# Antibody Fv mutants against a bacterial MmcQ/YjbR family DNA-binding protein

Target sequence: MRGAGGMDMEGAAKLALALPEVLGGVGETGYANFDVGGKAMAWSYLARPDPKAARVLVPGVLAVRCAKETKAMLLEAAPERFFTDDHYRTYPAVLVRLEAIEAEELDGLLRGAWKTVAPTAVKKRHPHL

Starting Fv, with the heavy chain (HC) and light chain (LC) each numbered sequentially: VH: QVQLKQSGAELMKPGASVKISCKATGYTFTDYEMEWVKQRPGHGLEWIGEILPKEGVGNYNEKFKGKATLTADTSSNTAYMQLSSLTSEDSAVYYCARGPPGGGDFALSFAFAFWGQGTSVTVSS VL: DIQLTQSPASLSASVGETVTITCRASGNINGFLAWYQQKQGKSPQLLVYNAKRLADGVPSRFSGSGSGTQYSLKINSLQPEDFGNYYCQHDITFPYTFGGGTKLELK

Computed backbone of the complex, before any changes:
């Protein structure tokens, strides 16, 4: 039963769009994209399980921008909700299984992503975040 | 800085085969897919296919299956395209381009970010 | 296969003007659309990816927009170096395809 109180992409979108000056949403095909100042802070995961085919949207997975050190700690501490693959191996973003993460933890990660990618001018407009 | 340097122009006879090279520098060759594009006047730009250098896998536009063969040599950071059974329809400029990342930059760089200078292939009678 | 239809096929504009080029997809490409500039005798150069994100080094007078099947490239305050050909391209599924191109001529 534990882990059943996770999230979906609509819930993730609510958290992301509540952050200052974040733009984006979930498209008709389920692809999510969230930017601040024209820079991506979180987006849907496109996997390539078959190298002979184009990438495929994986429902319920959100990529979230984070520092590589933070990514490494999350992957070790909570592999049931955080993962990576060869495509993301060296990129500073972690893949999040939304059904396994609580809203408060995802909100914290999204706030971290915002602080990482938001332009200086945007951060100056929102100094308490 | 990323550079893709292609081999020089080719003048070929009908029925022959030609192999075009694309040498990559300035990035980790195996982190990105390599795309190939054909450009003829009046026919615009056509995607031929891609090679995934890490996996050694080629994916082809159905239109070019049997015409093009894509390979990569990770020891020399060079991608190759061989065109077989050349006809006048194969006269074109051919580009290599760095495509979506296999393991580096991802959703942010799905486009063809860097292009080679092009290789002109002319098939004469 | 998803086909891309660009319009207009050509246009002329003066330095300082603002122009818009459109790209219509025959199926939903979910924002997986790029814009390229190709000057005479040169290879294409990426301007915009993911419909709206500027490639490194591209001037902010360029902007992309759109969703679903309808996309646009806007060039504010045209400069002499902006003339050439413009192509849209999708990469949501195989085969990747390009629009037919738009020739931008400066007066």

All structures and effects on binding described here are computed predictions, not measurements.

## LC N30T

With LC N30T, the predicted hold on the target is about the same. Threonine keeps this CDR-L1 position small and polar. Neither the mutant nor the starting design has a reliably modelled placement on the target, so there are no contacts to compare. The starting design remains the incumbent.

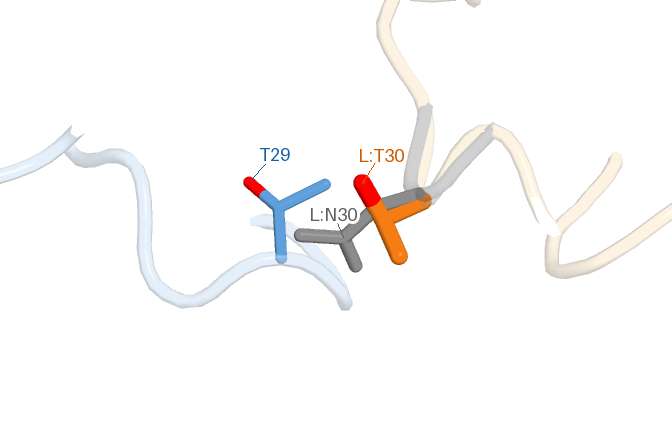
LC N30T near target Thr29, with the earlier binder overlaid on the mutant's pose; in the close-ups, old side chains are gray, new ones orange and target residues blue. Throughout, dashed lines are the polar contacts of just the one model drawn; some don't hold up in repeat predictions, and the text doesn't count them.

## HC L52H

The HC L52H mutant is predicted to associate less readily than the incumbent. Histidine puts a polar ring in place of an aliphatic side chain in CDR-H2. Both poses are uncertain, so the loss cannot be traced to a contact. Leu52 stays.

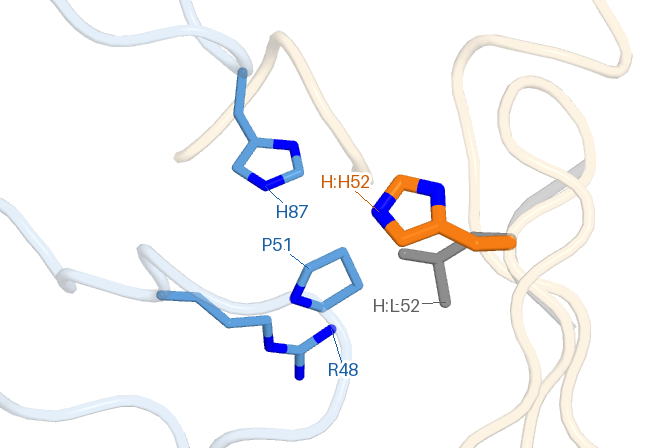
HC L52H near target Arg48, Pro51 and His87, with the earlier binder overlaid on the mutant's pose.

## HC E33D + LC I92L

The binder is changed by HC E33D + LC I92L, with little net effect on predicted binding. The first mutation shortens an acid in CDR-H1, and the second moves a branch point in CDR-L3. The pose is still unresolved and the separate effects are unknown. Neither is kept.

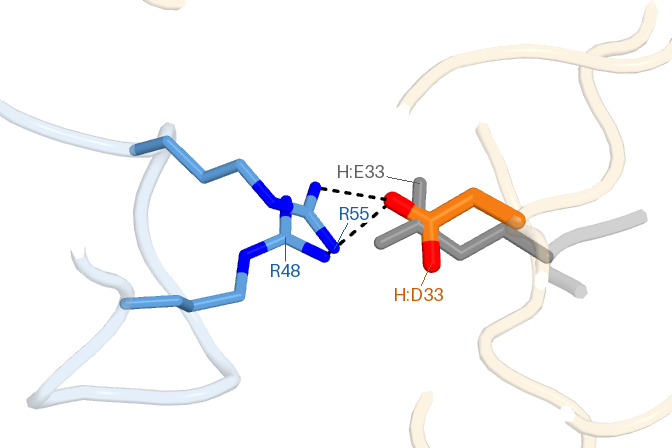
HC E33D near target Arg48 and Arg55.

## HC G103Y

HC G103Y leaves predicted binding roughly as it is. A large aromatic replaces a flexible glycine in CDR-H3, but the Fv still finds no dependable position on the target. The incumbent is unchanged.

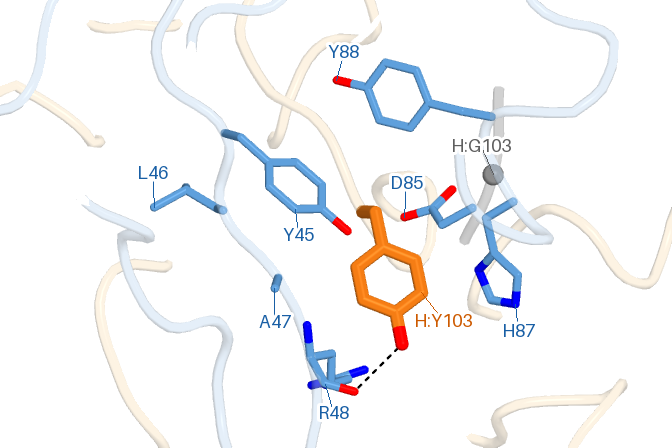
HC G103Y near target residues including Leu46, Arg48, His87 and Tyr88, with the earlier binder overlaid on the mutant's pose.

## HC L52I

With HC L52I, the modelled hold is looser. Isoleucine is as hydrophobic as leucine but branches closer to the backbone. Since histidine also loses here, leucine's shape may matter, although no trustworthy pose confirms this. The mutation is dropped.

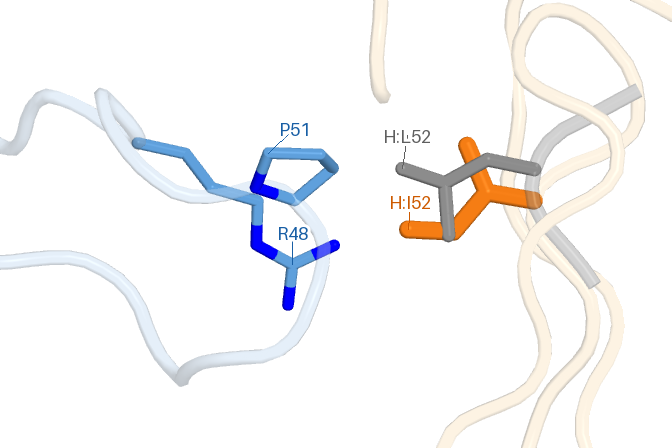
HC L52I near target Arg48 and Pro51.

## LC D91Y

The LC D91Y mutant is predicted to associate more readily, and it becomes the incumbent. The complex now has a well-defined pose, yet the new CDR-L3 tyrosine makes no consistent contact with the target. The benefit is therefore probably indirect. Replacing a charge with an aromatic ring may help organize the neighboring binding loops.

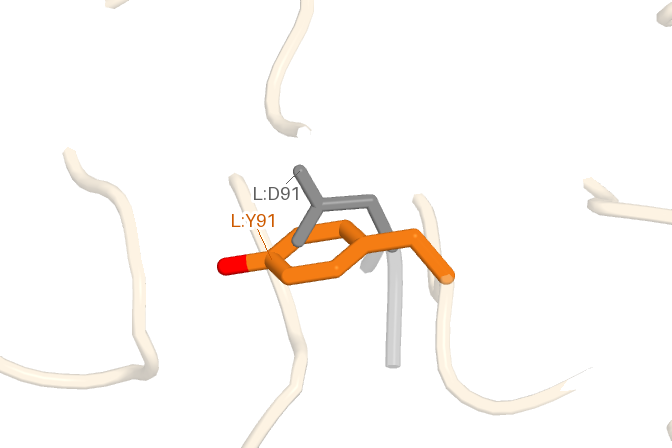
LC D91Y, with no target residue close enough to be drawn.

## HC D31E + HC L52F

Changing the binder by HC D31E + HC L52F severely impairs predicted binding. In the incumbent, HC Asp31 in CDR-H1 forms a salt bridge with target Arg89 and a backbone hydrogen bond with target His87. HC Leu52 rests against target Arg48 and Pro51.

Both replacements are larger, and the mutant loses its defined pose. A longer acid could misplace the charge, or a phenyl ring could crowd the target's loop, but the pair does not show which mutation is responsible. Both are discarded.

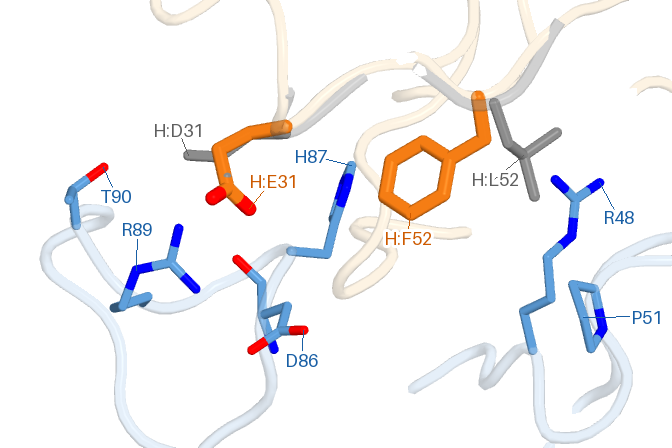
HC D31E + HC L52F near target Arg48, Pro51, Asp86, His87 and Arg89, with the mutant overlaid on the earlier design's pose.

## LC R53Y

LC R53Y strengthens predicted binding and is carried forward. Arginine at this CDR-L2 position hydrogen-bonds to target Asn33 and forms a salt bridge with target Asp35, both in strands. Tyrosine gives up the charge pair but hydrogen-bonds to both residues, and it also lies against target Asp35 and Ala40. A ring that covers the strand surface while offering a hydroxyl appears to be worth more here than a positive charge.

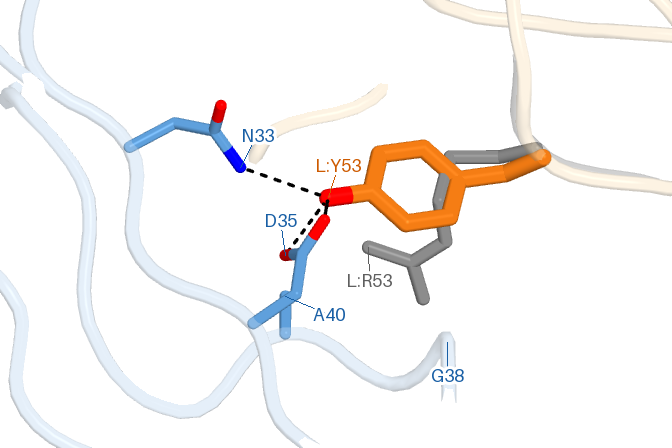
LC R53Y near target Asn33, Asp35, Gly38 and Ala40, with the earlier binder overlaid on the mutant's pose.

## HC G103F

With HC G103F, the predicted hold is looser. HC Gly103 only grazes target Tyr91, whereas phenylalanine nestles against target Trp43, His87, Tyr88 and Tyr91. HC Pro101 also gains a backbone hydrogen bond to target His87.

Elsewhere, HC Tyr32 loses its contact with target His87, and HC Asp31 is no longer near the like-charged target Asp86. The ring may shift the HC loops at a cost that outweighs its new contacts. Neither aromatic tried here improves on glycine, which stays.

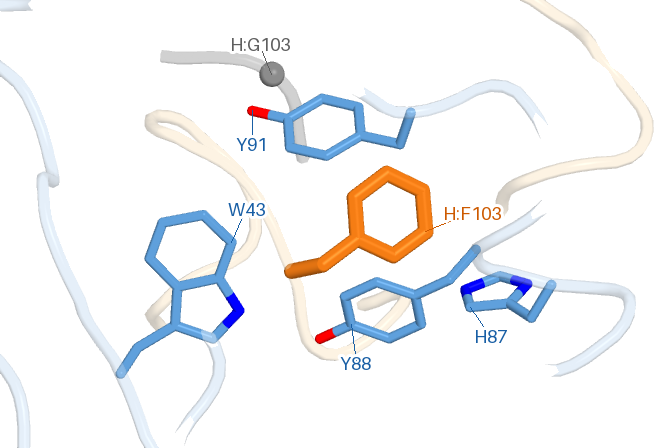
HC G103F near target Trp43, His87, Tyr88 and Tyr91, with the earlier binder overlaid on the mutant's pose.

## HC F106Y

The HC F106Y mutant is predicted to associate about as readily as the incumbent. Phenylalanine at this CDR-H3 position leans on target Tyr91, while tyrosine has no persistent target contact. Losing that packing costs little, which suggests it is not a major anchor. Phe106 is retained.

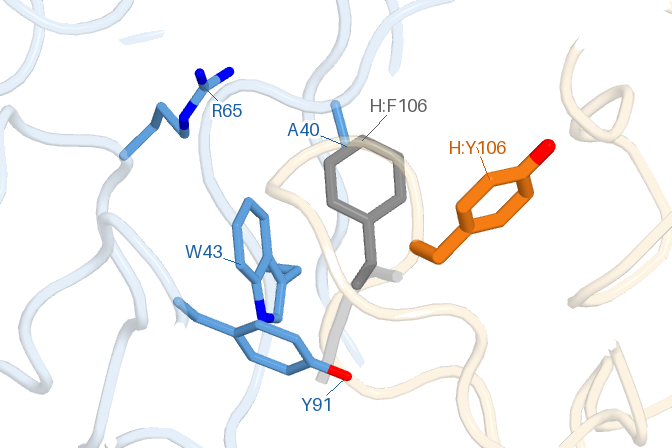
HC F106Y near target Ala40, Trp43, Arg65 and Tyr91.

## LC Y53K

The binder is changed by LC Y53K, and predicted binding is impaired. Lysine restores a salt bridge with target Asp35 but gives up tyrosine's hydrogen bonds to target Asn33 and Asp35, along with its packing on Asp35 and Ala40. HC Asp31 also leaves the vicinity of target Asp86, yet easing that likely repulsion does not compensate.

Both arginine and lysine trail tyrosine, so matching the charge of target Asp35 seems less useful than combining packing with hydrogen bonding. LC Tyr53 stays.

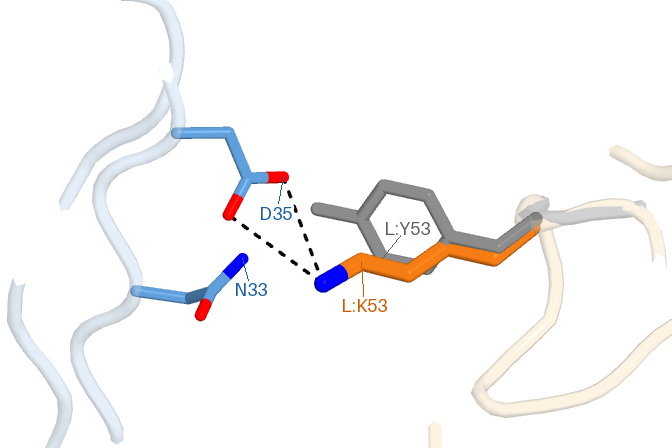
LC Y53K near target Asn33 and Asp35, with the earlier binder overlaid on the mutant's pose.

## HC Y32F + HC L108I

HC Y32F + HC L108I strengthens predicted binding, and both mutations pass into the incumbent. In CDR-H1, HC Phe32 sits against target His87 just as tyrosine does, so that contact does not need the hydroxyl. In CDR-H3, HC Ile108 only brushes target Trp43, where leucine makes fuller contact.

Meanwhile, HC Asp105 gains a salt bridge with target Lys39. A small adjustment of CDR-H3 could explain the improvement, but neither mutation is tested alone, so neither can take the credit.

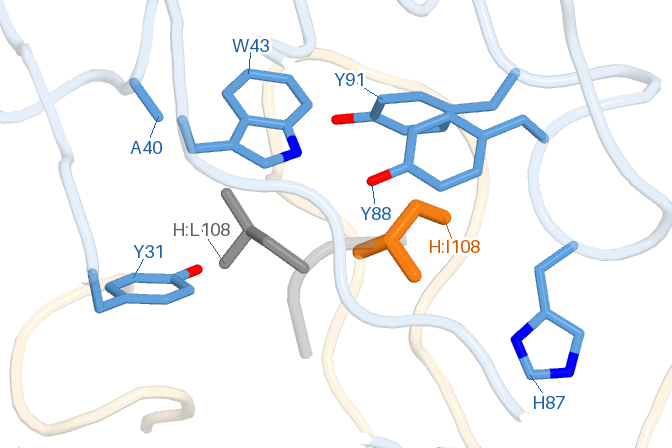
HC L108I near target Tyr31, Ala40, Trp43, His87, Tyr88 and Tyr91.

## LC N50M

With LC N50M, the modelled hold is much looser. LC Asn50 in CDR-L2 has only a glancing contact with target Tyr31, yet the longer, nonpolar methionine leaves the complex without a reliable pose. That light contact does not explain so large a loss. Asparagine may instead support the local loop arrangement, and it is kept.

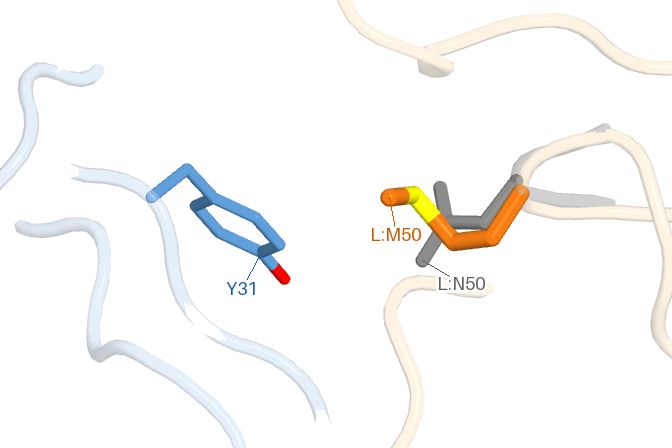
LC N50M near target Tyr31, with the mutant overlaid on the earlier design's pose.

## LC N50F

The LC N50F mutant is predicted to associate less readily than the incumbent. Phenylalanine makes closer contact with target Tyr31 than asparagine does, but the salt bridge between HC Asp105 and target Lys39 disappears. Both larger hydrophobic residues lose here, suggesting that a small polar side chain better preserves the surrounding interface. LC Asn50 stays.

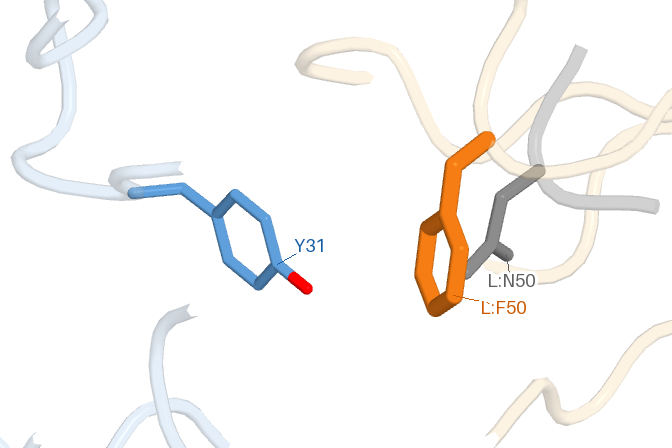
LC N50F near target Tyr31.

## HC E50D

Changing the binder by HC E50D sharply impairs predicted binding. HC Glu50 in CDR-H2 forms a salt bridge with target Arg48. Aspartate has the same charge but is a methylene shorter, and with it the pose becomes uncertain. The bridge probably depends on glutamate's reach, so even this conservative substitution is costly. Glu50 is retained.

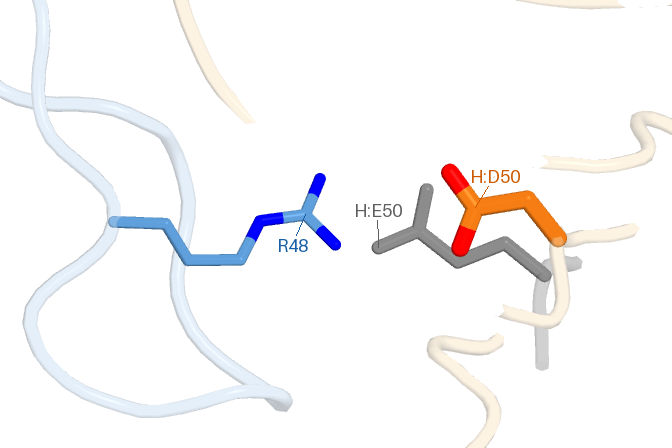
HC E50D near target Arg48.

## HC G99I

HC G99I greatly strengthens predicted binding and is carried forward. Glycine at the start of CDR-H3 makes no lasting target contact, while isoleucine presses against target His87.

Other contacts change too. HC Asp31 gains packing against target Arg89, HC Pro101 meets target Tyr91, and LC Tyr53 recovers its hydrogen bond to target Asp35. HC Glu33 loses its packing against target Arg48. Isoleucine plausibly fills a gap beside the histidine and stiffens the base of the loop, helping the wider interface settle.

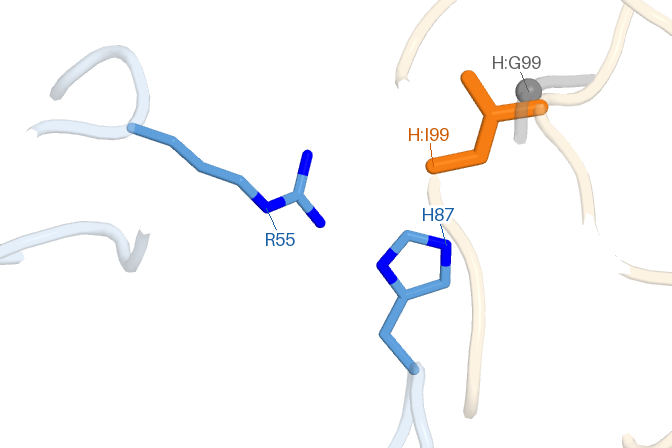
HC G99I near target Arg55 and His87.

## The resulting design

The best design overall carries HC Y32F + HC G99I + HC L108I + LC R53Y + LC D91Y. It is predicted to bind far better than the starting Fv, and its interface is modelled with confidence.

Final sequence: VH: QVQLKQSGAELMKPGASVKISCKATGYTFTDFEMEWVKQRPGHGLEWIGEILPKEGVGNYNEKFKGKATLTADTSSNTAYMQLSSLTSEDSAVYYCARIPPGGGDFAISFAFAFWGQGTSVTVSS VL: DIQLTQSPASLSASVGETVTITCRASGNINGFLAWYQQKQGKSPQLLVYNAKYLADGVPSRFSGSGSGTQYSLKINSLQPEDFGNYYCQHYITFPYTFGGGTKLELK

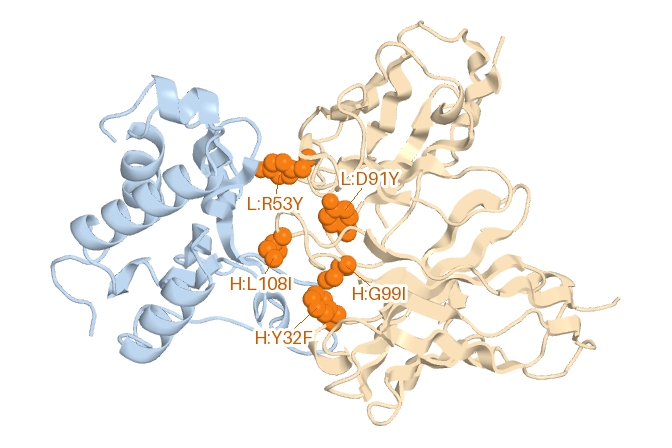
The final complex, with the target pale blue, the binder pale orange and side chains that differ from the start shown as orange spheres.

## What the target wants from a binder

The predictions favor hydrophobic side chains around target His87 and the nearby aromatics. HC Phe32, Ile99 and Phe110 surround the histidine, and the backbone of HC Pro100 hydrogen-bonds to it. In the final model, HC Ile108 contacts target Trp43, Tyr88 and Tyr91, while LC Phe32 covers target Tyr31 and Leu46.

The target's basic residues favor acids of suitable length. HC Glu50 pairs with target Arg48, and HC Glu33 with target Arg48 and Arg55. HC Asp31 pairs with target Arg89, and HC Asp105 with target Lys39. Of these, Glu50 has the clearest support from a single mutation.

Beside target Arg48 and Pro51, leucine is the preferred residue among those tried at HC 52. At target Asn33, Asp35 and Ala40, tyrosine at LC 53 is favored over a positive charge, with neighboring LC Lys52 supplying the salt bridge to Asp35. Tyrosine is also preferred to aspartate at LC 91, apparently for indirect reasons.

The predictions argue against shortening HC Glu50, replacing HC Leu52, enlarging HC Asp31 and Leu52 together, or putting large hydrophobic residues at LC 50. Aromatics at HC 103 bring no advantage. Added packing is favored where the rest of the interface largely survives it.